Stepwise substitutions in a minibinder against a CheW-like protein

The target is a CheW-like domain-containing protein from Bacteroidota, possibly a single domain of it.

Target sequence: MKSDNQILRERAVKNALKIDSKITVQEDSLSFLEFTLLSQKFAIDSSFATEVHFLKEITPIPGAPHFVSGVVFHRGKIVSVINLRSLFKMRERGLTDLNKFIILSYKEIYFGIIADSIIGITQKSTSAITPPPSTVDLKVSTFISGIFPDGVVLLDAKKLITSPEIIIK

Starting binder sequence: MTEEERVRKIAESYDKKAKKHMGPDYFVRILPKDKNGNSRLAFMKREGDGKEKELLVIIILKQN

Predicted complex (target, then binder):
């Protein structure tokens, strides 16, 4: 049978491991929101993601670029919504209420993207990221920070939110 | 219908939607065209001190 001292040590070790995991994540591993577009996994730095919702009513903008799904009026904000499948020239699939709406923010600029599904928050190291293949469209590659070893594509959320090609100055 | 009339109708529609969803201090303004000739709409908020804050600008592409 375990002694009281041994039980207390095991509990202290578990608590320390939780604390160390948080610290380690902040130093060498970052938190990423992983999601899918069709069969491809993508990631964004979770510090840019403020909200995730089921897809709600989007107000279309007649005449906007084809990758602009419209705007959403949310909690006193007007959020532009971009269909990344369209922007990245991926195969088109209809939107349903199973799609997820991710709100990104940077310096009080809000930007919405549509995901097919949310995988969750993961911890990953950026030290092994490789650039996208040269076959990727140059405009699309501008928004890609790199590709993780497991094939997940890391998006540059800051470039997406601030891009004049997507969000109009 | 002219392109200017089309853009004006779009702006009026969004002005009504902004007011409906967010309140009477919200409105839409048509901005000067960009260097490619595309129209631009700005969603605006009038603040209590009379200043106007630009919230979002969208491009309206010329009709094909």
């Amino acid at each position: 049978m375990k002694s009281d001292n041994q039980i207390l040590r095991e509990r202290a070790v578990k608590n320390a491991l939780k604390i160390d995991s948080k610290i380690t994540v902040q130093e060498d591993s970052l938190s990423f929101l992983e999601f899918t577009l069709l069969s491809q996994k993508f990631a964004i730095d979770s510090s840019f993601a403020t909200e995730v919702h089921f897809l709600k009513e989007i107000t279309p903008i007649p005449g906007a670029p084809h990758f602009v799904s419209g705007v959403v009026f949310h909690r006193g904000k007007i959020v532009s919504v971009i269909n990344l499948r369209s922007l990245f020239k991926m195969r088109e699939r209809g939107l349903t209420d199973l799609n997820k709406f991710i709100i990104l923010s940077y310096k009080e600029i809000y930007f919405g993207i549509i995901a097919d599904s949310i995988i969750g928050i993961t911890q990953k190291s950026t030290s092994a990221i490789t650039p996208p293949p040269s076959t990727v469209d140059l405009k699309v590659s501008t928004f890609i920070s790199g590709i993780f070893p497991d094939g997940v594509v890391l998006l540059d959320a800051k470039k997406l939110i601030t891009s004049p090609e997507i969000i109009i100055k | 219908m002219t392109e200017e009339e089309r853009v004006r109708k779009i702006a009026e529609s969004y002005d009504k939607k902004a007011k409906k969803h967010m309140g009477p201090d919200y409105f839409v303004r048509i901005l000067p065209k960009d260097k490619n000739g595309n129209s631009r709409l700005a969603f605006m908020k009038r603040e209590g001190d009379g200043k106007e804050k630009e919230l979002l600008v969208i491009i309206i592409l010329k009709q094909n």

All structures and outcomes here are computed predictions, not measurements.

The first step introduces Leu56→Pro and Val57→Ile in the binder's third strand. Following these substitutions, the binder is predicted to bind about as well as before. Neither version has a reliable placement on the target, so contacts cannot be compared. The starting sequence remains the working design.

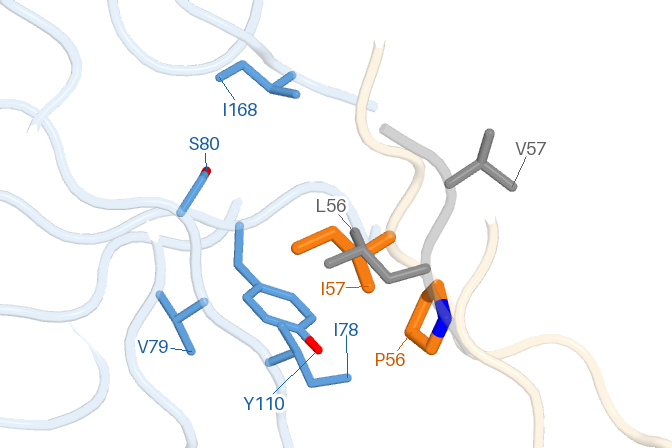
Val57→Ile and Leu56→Pro near target Ile78, Ser80 and Ile168, with the old binder laid onto the new pose (old side chains gray, new ones orange, target residues blue). Dashes in these pictures mark polar contacts in a single prediction; some don't hold up in repeat predictions, and the text doesn't count them.

For Ile59→Pro, further along that strand, the predicted verdict on binding is neutral. The binder's position stays uncertain with either residue, and the proline is not adopted.

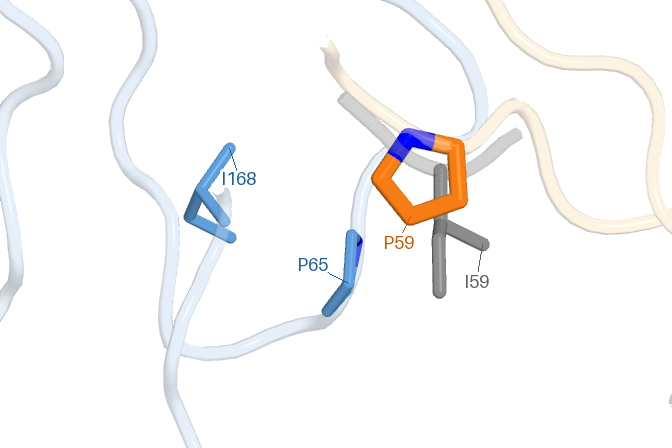
Ile59→Pro with target Pro65 and Ile168.

According to the structural model, pairing Ile58→Asp in the third strand with Ile60→Ala in the following loop decreases binding. Both remove hydrophobic bulk and one adds a charge, but with no dependable pose on either side, contacts cannot explain the loss. Both are discarded.

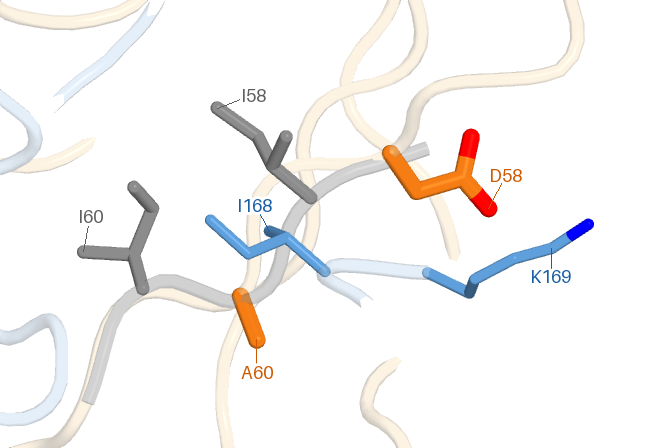
Ile60→Ala and Ile58→Asp near target Ile168 and Lys169, with the old binder laid onto the new pose.

The computed effect of His21→Arg in the helix and Ile58→Leu in the third strand, judged against the working design, is neutral. These fairly conservative substitutions leave the docking unresolved, and neither is kept.

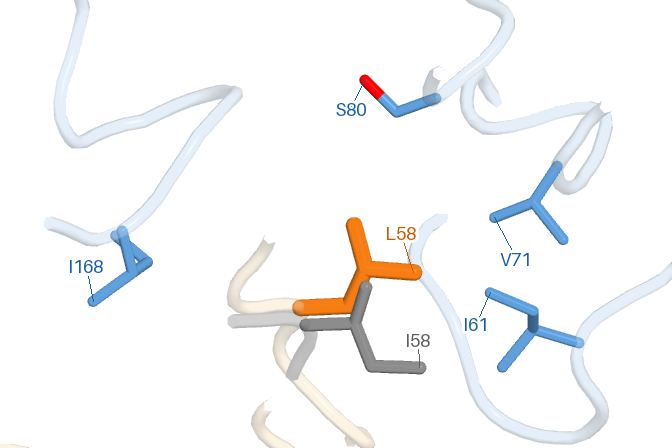
Ile58→Leu with target Ile61, Val71, Ser80 and Ile168.

In silico, combining Met22→Glu in the helix, Leu55→Val in the third strand, and Ile60→Thr and Leu61→Met in the loop should leave affinity about the same. This variant does adopt a definite pose. Glu22 lies against target Phe73 and Gly76 and hydrogen bonds to the backbone of target His74 and Gly76, while Val55 meets target Ile78. Thr60 hydrogen bonds to the backbone of target Pro62, and Met61 covers target Gly63, Ala64 and Pro65. These contacts bring no clear advantage, so the starting sequence stays.

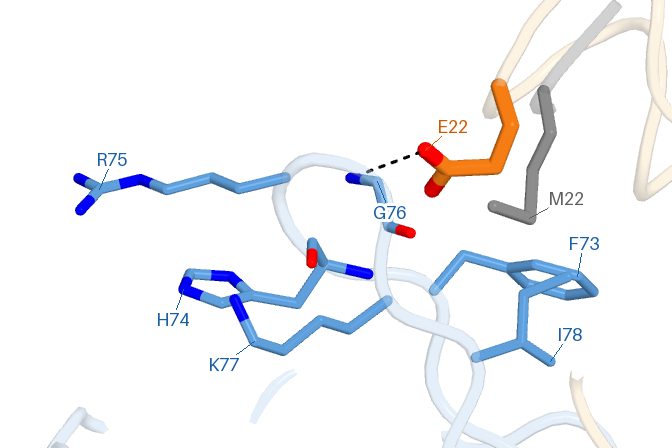
Met22→Glu with target Phe73, His74, Gly76 and their neighbors.

Following Ala18→Val in the helix, the binder is predicted to bind more strongly. The previously uncertain placement resolves, with Val18 resting against target Phe73. The two added methyl groups plausibly give that aromatic ring a better hydrophobic partner. This variant becomes the working design.

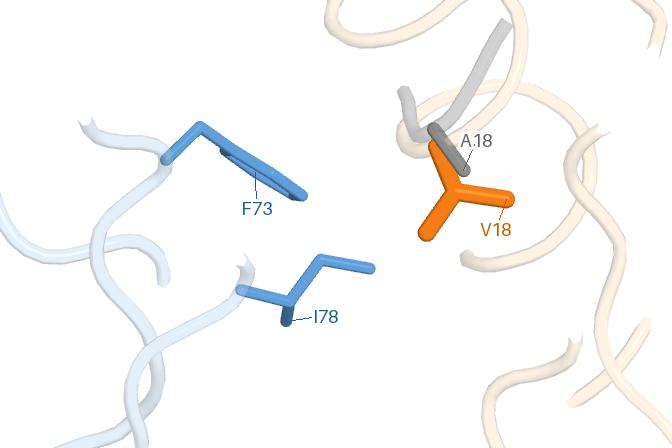
Ala18→Val with target Phe73 and Ile78.

Looking at Ile59→Pro again, now alongside Val18, the predicted binding verdict is neutral. Ile59 contacts target Ile168, whereas the proline contacts target Pro65. One nonpolar contact appears to compensate for the other, and the working design keeps its isoleucine.

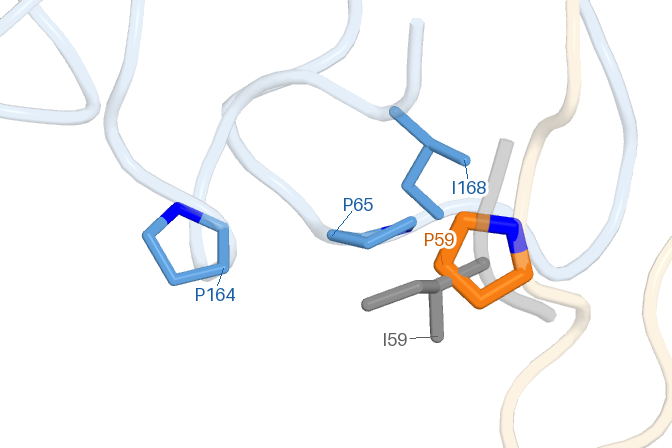
Ile59→Pro with target Pro65, Pro164 and Ile168.

According to the model, Val18→Phe in the helix together with Val57→Leu in the third strand decreases binding. Phe18 reaches target Ile78 as well as Phe73, but binder Met22 loses target Ile78 and binder Phe43 loses target Ile61. Val57 lies against target Ile168 and shares a backbone hydrogen bond with it, whereas Leu57 only grazes target Ile167 and Ile168. Crowding by the ring, loss of the backbone pairing, or both may be responsible. The pair is dropped.

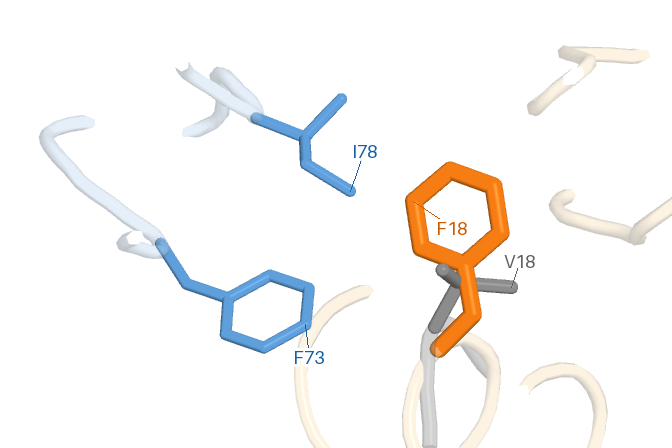
Val18→Phe with target Phe73 and Ile78.

The effect of Gln63→Arg, near the binder's C terminus, is computed to be neutral. Neither side chain makes lasting contact with the target, so the added charge has no evident partner. The working design is unchanged.

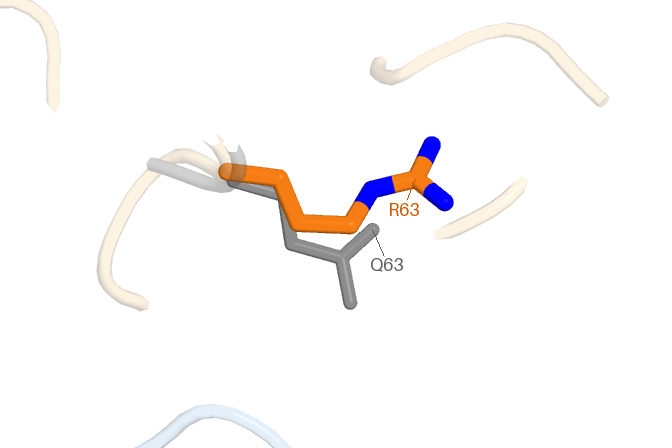
Gln63→Arg, with no target residue close enough to be drawn.

In silico, the helix substitutions Tyr14→Leu and Val18→Ala should raise affinity substantially. Tyr14 hydrogen bonds to the backbone of target Thr59 and Pro60 and contacts both, along with target Ile61 and Val71. Leu14 retains only target Ile61, and Ala18 scarcely reaches target Phe73. Binder Phe43, on the second strand, gains target Val71, suggesting that the smaller leucine lets the binder settle better onto this hydrophobic patch. Because position 18 reverts to alanine, Leu14 is the only difference from the starting sequence and accounts for the advance over it. This variant becomes the working design.

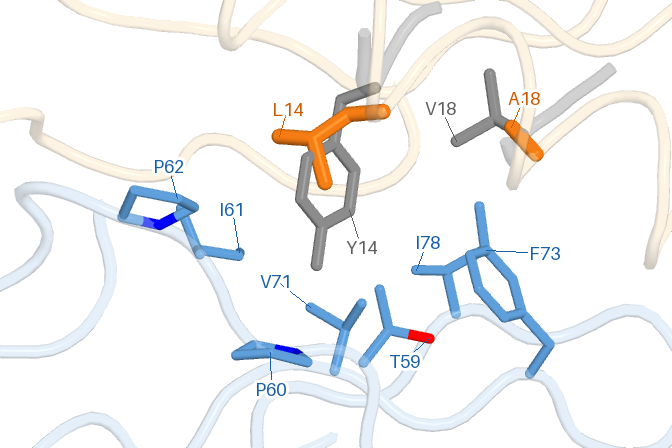
Tyr14→Leu and Val18→Ala with target Thr59, Pro60, Ile61, Val71 and Phe73.

Following Lys17→Ser and Met22→Phe in the helix, Phe43→Tyr in the second strand and Ile60→Asn in the loop, the binder is expected to bind much more weakly. No reliable pose remains. In the working design, Lys17 contacts target Thr59 and Phe73, Met22 contacts target Phe73, Gly76 and Lys77, and Ile60 contacts target Gly63. Phe43 sits among target Ile61, Val71, Phe73 and Ile78, where a hydroxyl could be costly to bury. No one substitution can be singled out, and all are rejected.

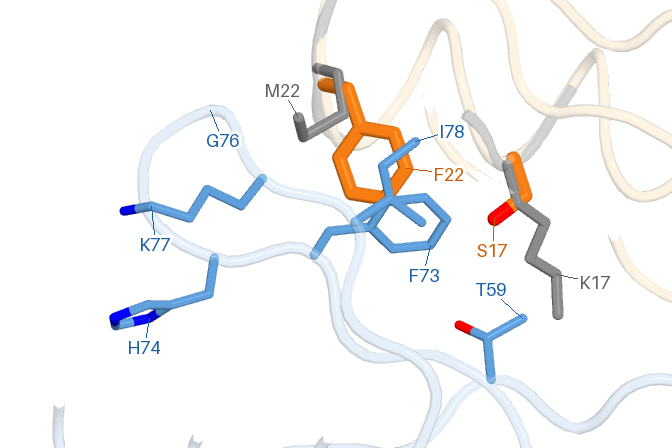
Met22→Phe and Lys17→Ser near target Thr59, Phe73, Gly76 and Lys77, with the variant laid onto the earlier design's pose.

For Leu31→Ala in the first strand, Pro32→Glu in the adjoining loop, and Glu54→Ala and Ile59→Asn in the third strand, the predicted verdict is neutral. Positions 31 and 32 have no persistent target contact before or after. Ala54 gives up the glutamate's salt bridge and backbone hydrogen bond with target Lys169, and Asn59 touches target Pro65 in place of Ile168. The lost contacts therefore seem dispensable, although compensation is possible. None of the four is retained.

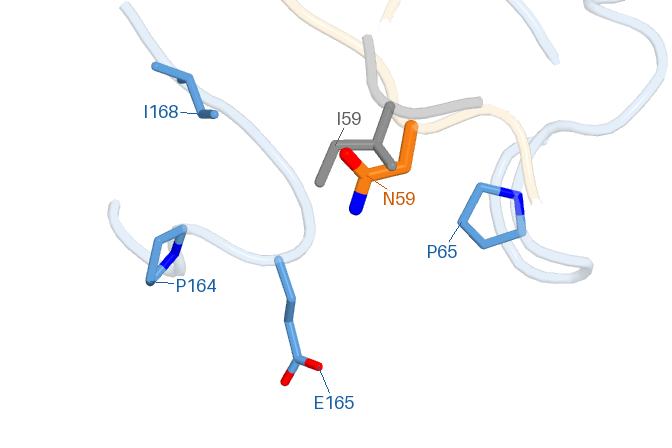
Ile59→Asn with target Pro65, Pro164, Glu165 and Ile168.

According to the structural model, Arg29→Lys in the first strand with Leu56→Pro in the third decreases binding. Position 29 stays out of the interface, but Pro56 meets target Tyr110 where the leucine met Ser80, and the pose shifts. Binder Ile58 moves from target Ile61 to Lys169, while binder Val57 and Ile59 pick up target Ile78 and Ile61, respectively. Binder Ile60 loses its contact with target Gly63, and binder Leu61 its backbone hydrogen bond to the same residue. Proline, which lacks a backbone NH, probably distorts the strand, at a cost that shows once there is a defined pose to disturb. Both substitutions are discarded.

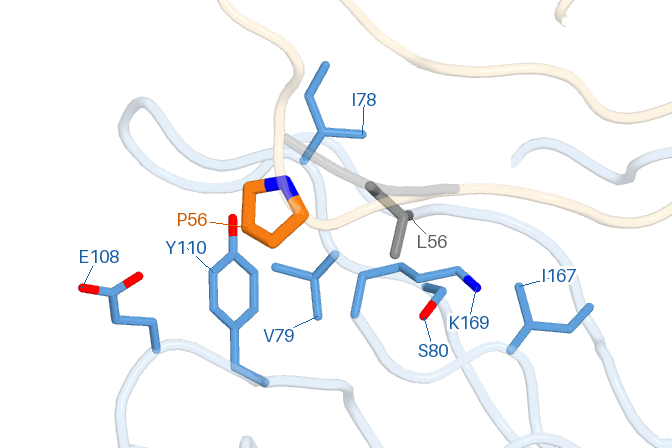
Leu56→Pro with target Ile78, Ser80, Tyr110 and Lys169.

The next step combines His21→Lys in the helix, Leu55→Phe and Ile59→Pro in the third strand, and Gln63→Arg. Its predicted effect on binding, judged against the working design, is an improvement. Lys21 keeps the histidine's contact with target Phe73 and adds a salt bridge to target Glu57. Phe55 extends from target Ile78 to Lys77, Pro59 touches target Pro65 as well as Ile168, and Arg63 remains unengaged. Binder Lys17 trades target Thr59 for a salt bridge with Glu57, Ala18 settles against target Phe73, and binder Tyr26 hydrogen bonds to the backbone of target Gly76. Pro59 and Arg63 were each neutral in an earlier background, so Lys21 and Phe55 are the likelier contributors, though neither is tested alone. All four enter the working design.

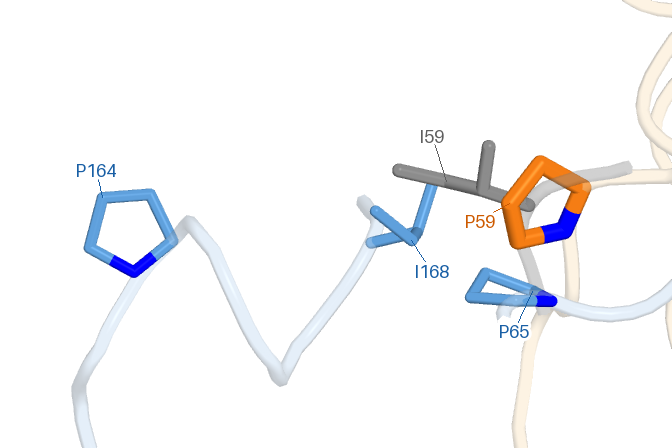
Ile59→Pro with target Pro65, Pro164 and Ile168.

In silico, Leu14→Trp and Met22→Trp in the helix, with Phe43→Arg and Leu56→Phe in the sheet, should lower affinity sharply. The binder loses its defined placement. The replaced residues all lie in the interface: Leu14 on target Ile61, Met22 on target Phe73, Gly76 and Lys77, Phe43 on target Ile61, Val71 and Ile78, and Leu56 on target Val71 and Ile78 through Ser80. Three larger side chains and a charge probably overwhelm this mostly nonpolar surface, but their effects cannot be separated. The set is rejected.

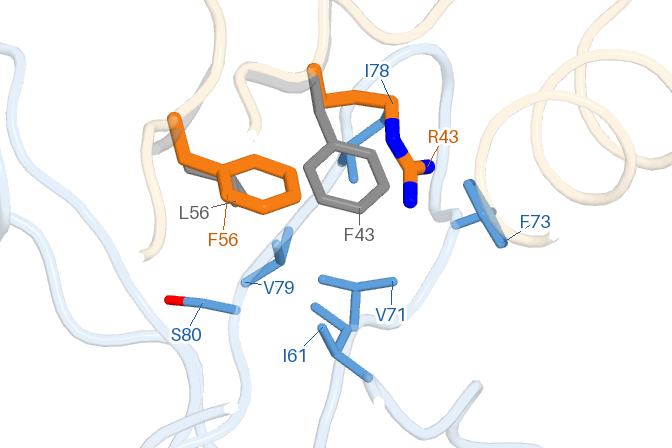
Leu56→Phe and Phe43→Arg near target Ile61, Val71, Phe73 and Ile78, with the variant laid onto the earlier design's pose.

Following Phe55→Met in the third strand and Ile60→Ala in the loop, the binder is predicted to bind more weakly. Met55 keeps target Ile78 but not Lys77, and Ala60 no longer holds target Gly63. Binder Tyr26 loses its hydrogen bond to target Gly76, and binder Leu56 loses target Val71 and Val79. Binder Phe43 gains target Phe73 and binder Lys62 pairs its backbone with target Gly63, apparently too little to offset the thinner packing. Neither substitution is kept.

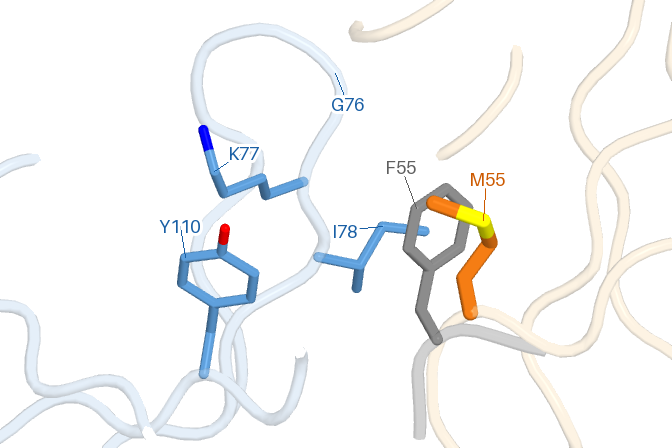
Phe55→Met with target Gly76, Lys77, Ile78 and Tyr110.

Looking at Ala18→Trp in the helix, the computed binding verdict is strongly unfavorable. Like phenylalanine earlier, tryptophan spans target Phe73 and Ile78 while neighboring contacts disappear. Binder Lys17 loses both target Phe73 and the salt bridge to Glu57, and binder Met22 loses target Lys77. The site seems to have room for valine but not for an aromatic ring, and alanine stays.

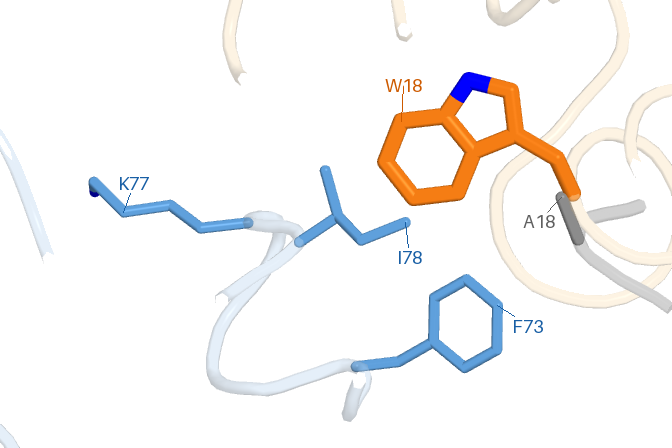
Ala18→Trp with target Phe73, Lys77 and Ile78.

According to the model, Ile10→Trp, earlier in the helix, greatly decreases binding. Ile10 rests on target Pro62, and the indole extends to target Gly63 as well, while binder Leu61 loses target Ala64. The bulky ring may crowd this target loop, although the small contact changes do not fully explain so large a drop. Ile10 is retained.

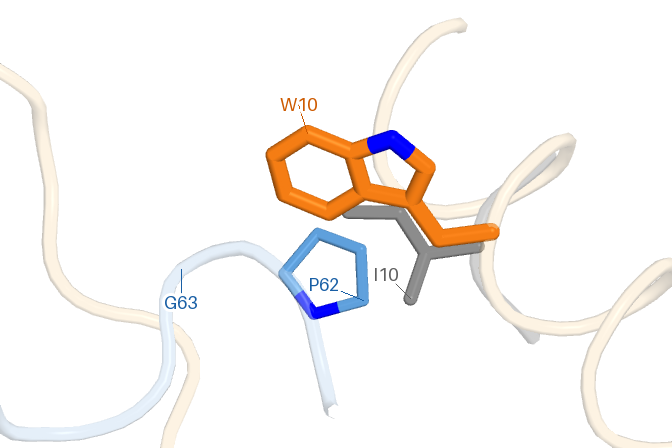
Ile10→Trp with target Pro62 and Gly63.

The predicted effect of Ala18→Val in the helix with Arg40→Gln in the second strand is neutral. Val18 contacts target Phe73 just as alanine does, and Gln40 gives up only a marginal contact with target Ile168. Binder Lys17 loses target Glu57 and Phe73, and binder Leu56 loses target Val71. Valine's earlier benefit does not recur, perhaps because the helix is already well seated. The pair is not adopted.

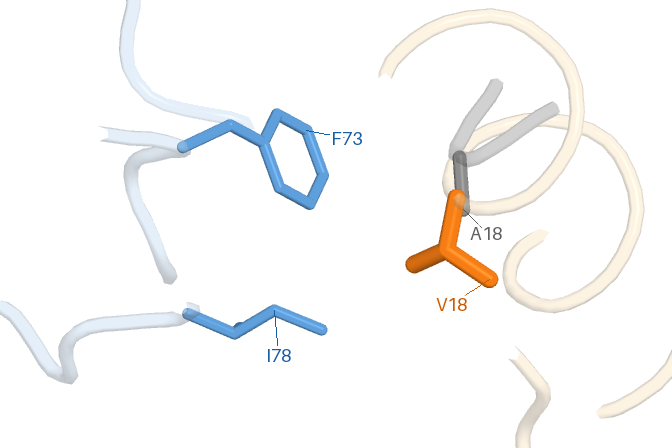
Ala18→Val with target Phe73 and Ile78.

The best design overall carries Tyr14→Leu, His21→Lys, Leu55→Phe, Ile59→Pro and Gln63→Arg. It is predicted to bind far better than the starting sequence, with a confidently modelled interface.

Final binder sequence: MTEEERVRKIAESLDKKAKKKMGPDYFVRILPKDKNGNSRLAFMKREGDGKEKEFLVIPILKRN

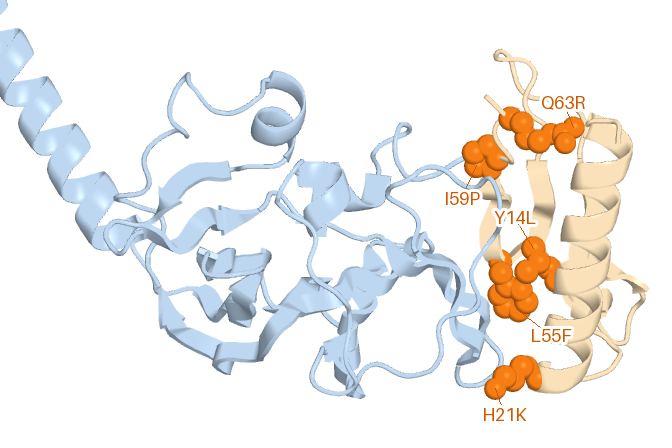
The final complex, with the target pale blue, the binder pale orange and side chains that differ from the start as orange spheres.

The predictions favor a binder that covers target Ile61, Val71, Phe73 and Ile78 with closely fitted hydrophobic side chains. On the binder's helix, this means isoleucine at 10, leucine in preference to tyrosine at 14, alanine or valine at 18 and methionine at 22, with lysines at 17 and 21 pairing with target Glu57. On its sheet, Phe43, Phe55 and Leu56 cover the nonpolar patch, while Tyr26 hydrogen bonds to the backbone of target Gly76. Binder residues 57 to 61, all nonpolar, reach target Ile168 and the loop from Ile61 to Pro65, with Leu61 pairing its backbone with target Gly63. Binder positions 59 and 63 appear tolerant.

The clearest things to avoid are tryptophans at binder positions 10 and 18, each strongly disfavored on its own. Phenylalanine at 18, proline at 56, alanine at 60, aromatics at 22 and polar groups at 43 also look unfavorable, though they were tested only in combinations. On this target, a side chain that lets its neighbors settle tends to fare better in the predictions than one that simply reaches more residues.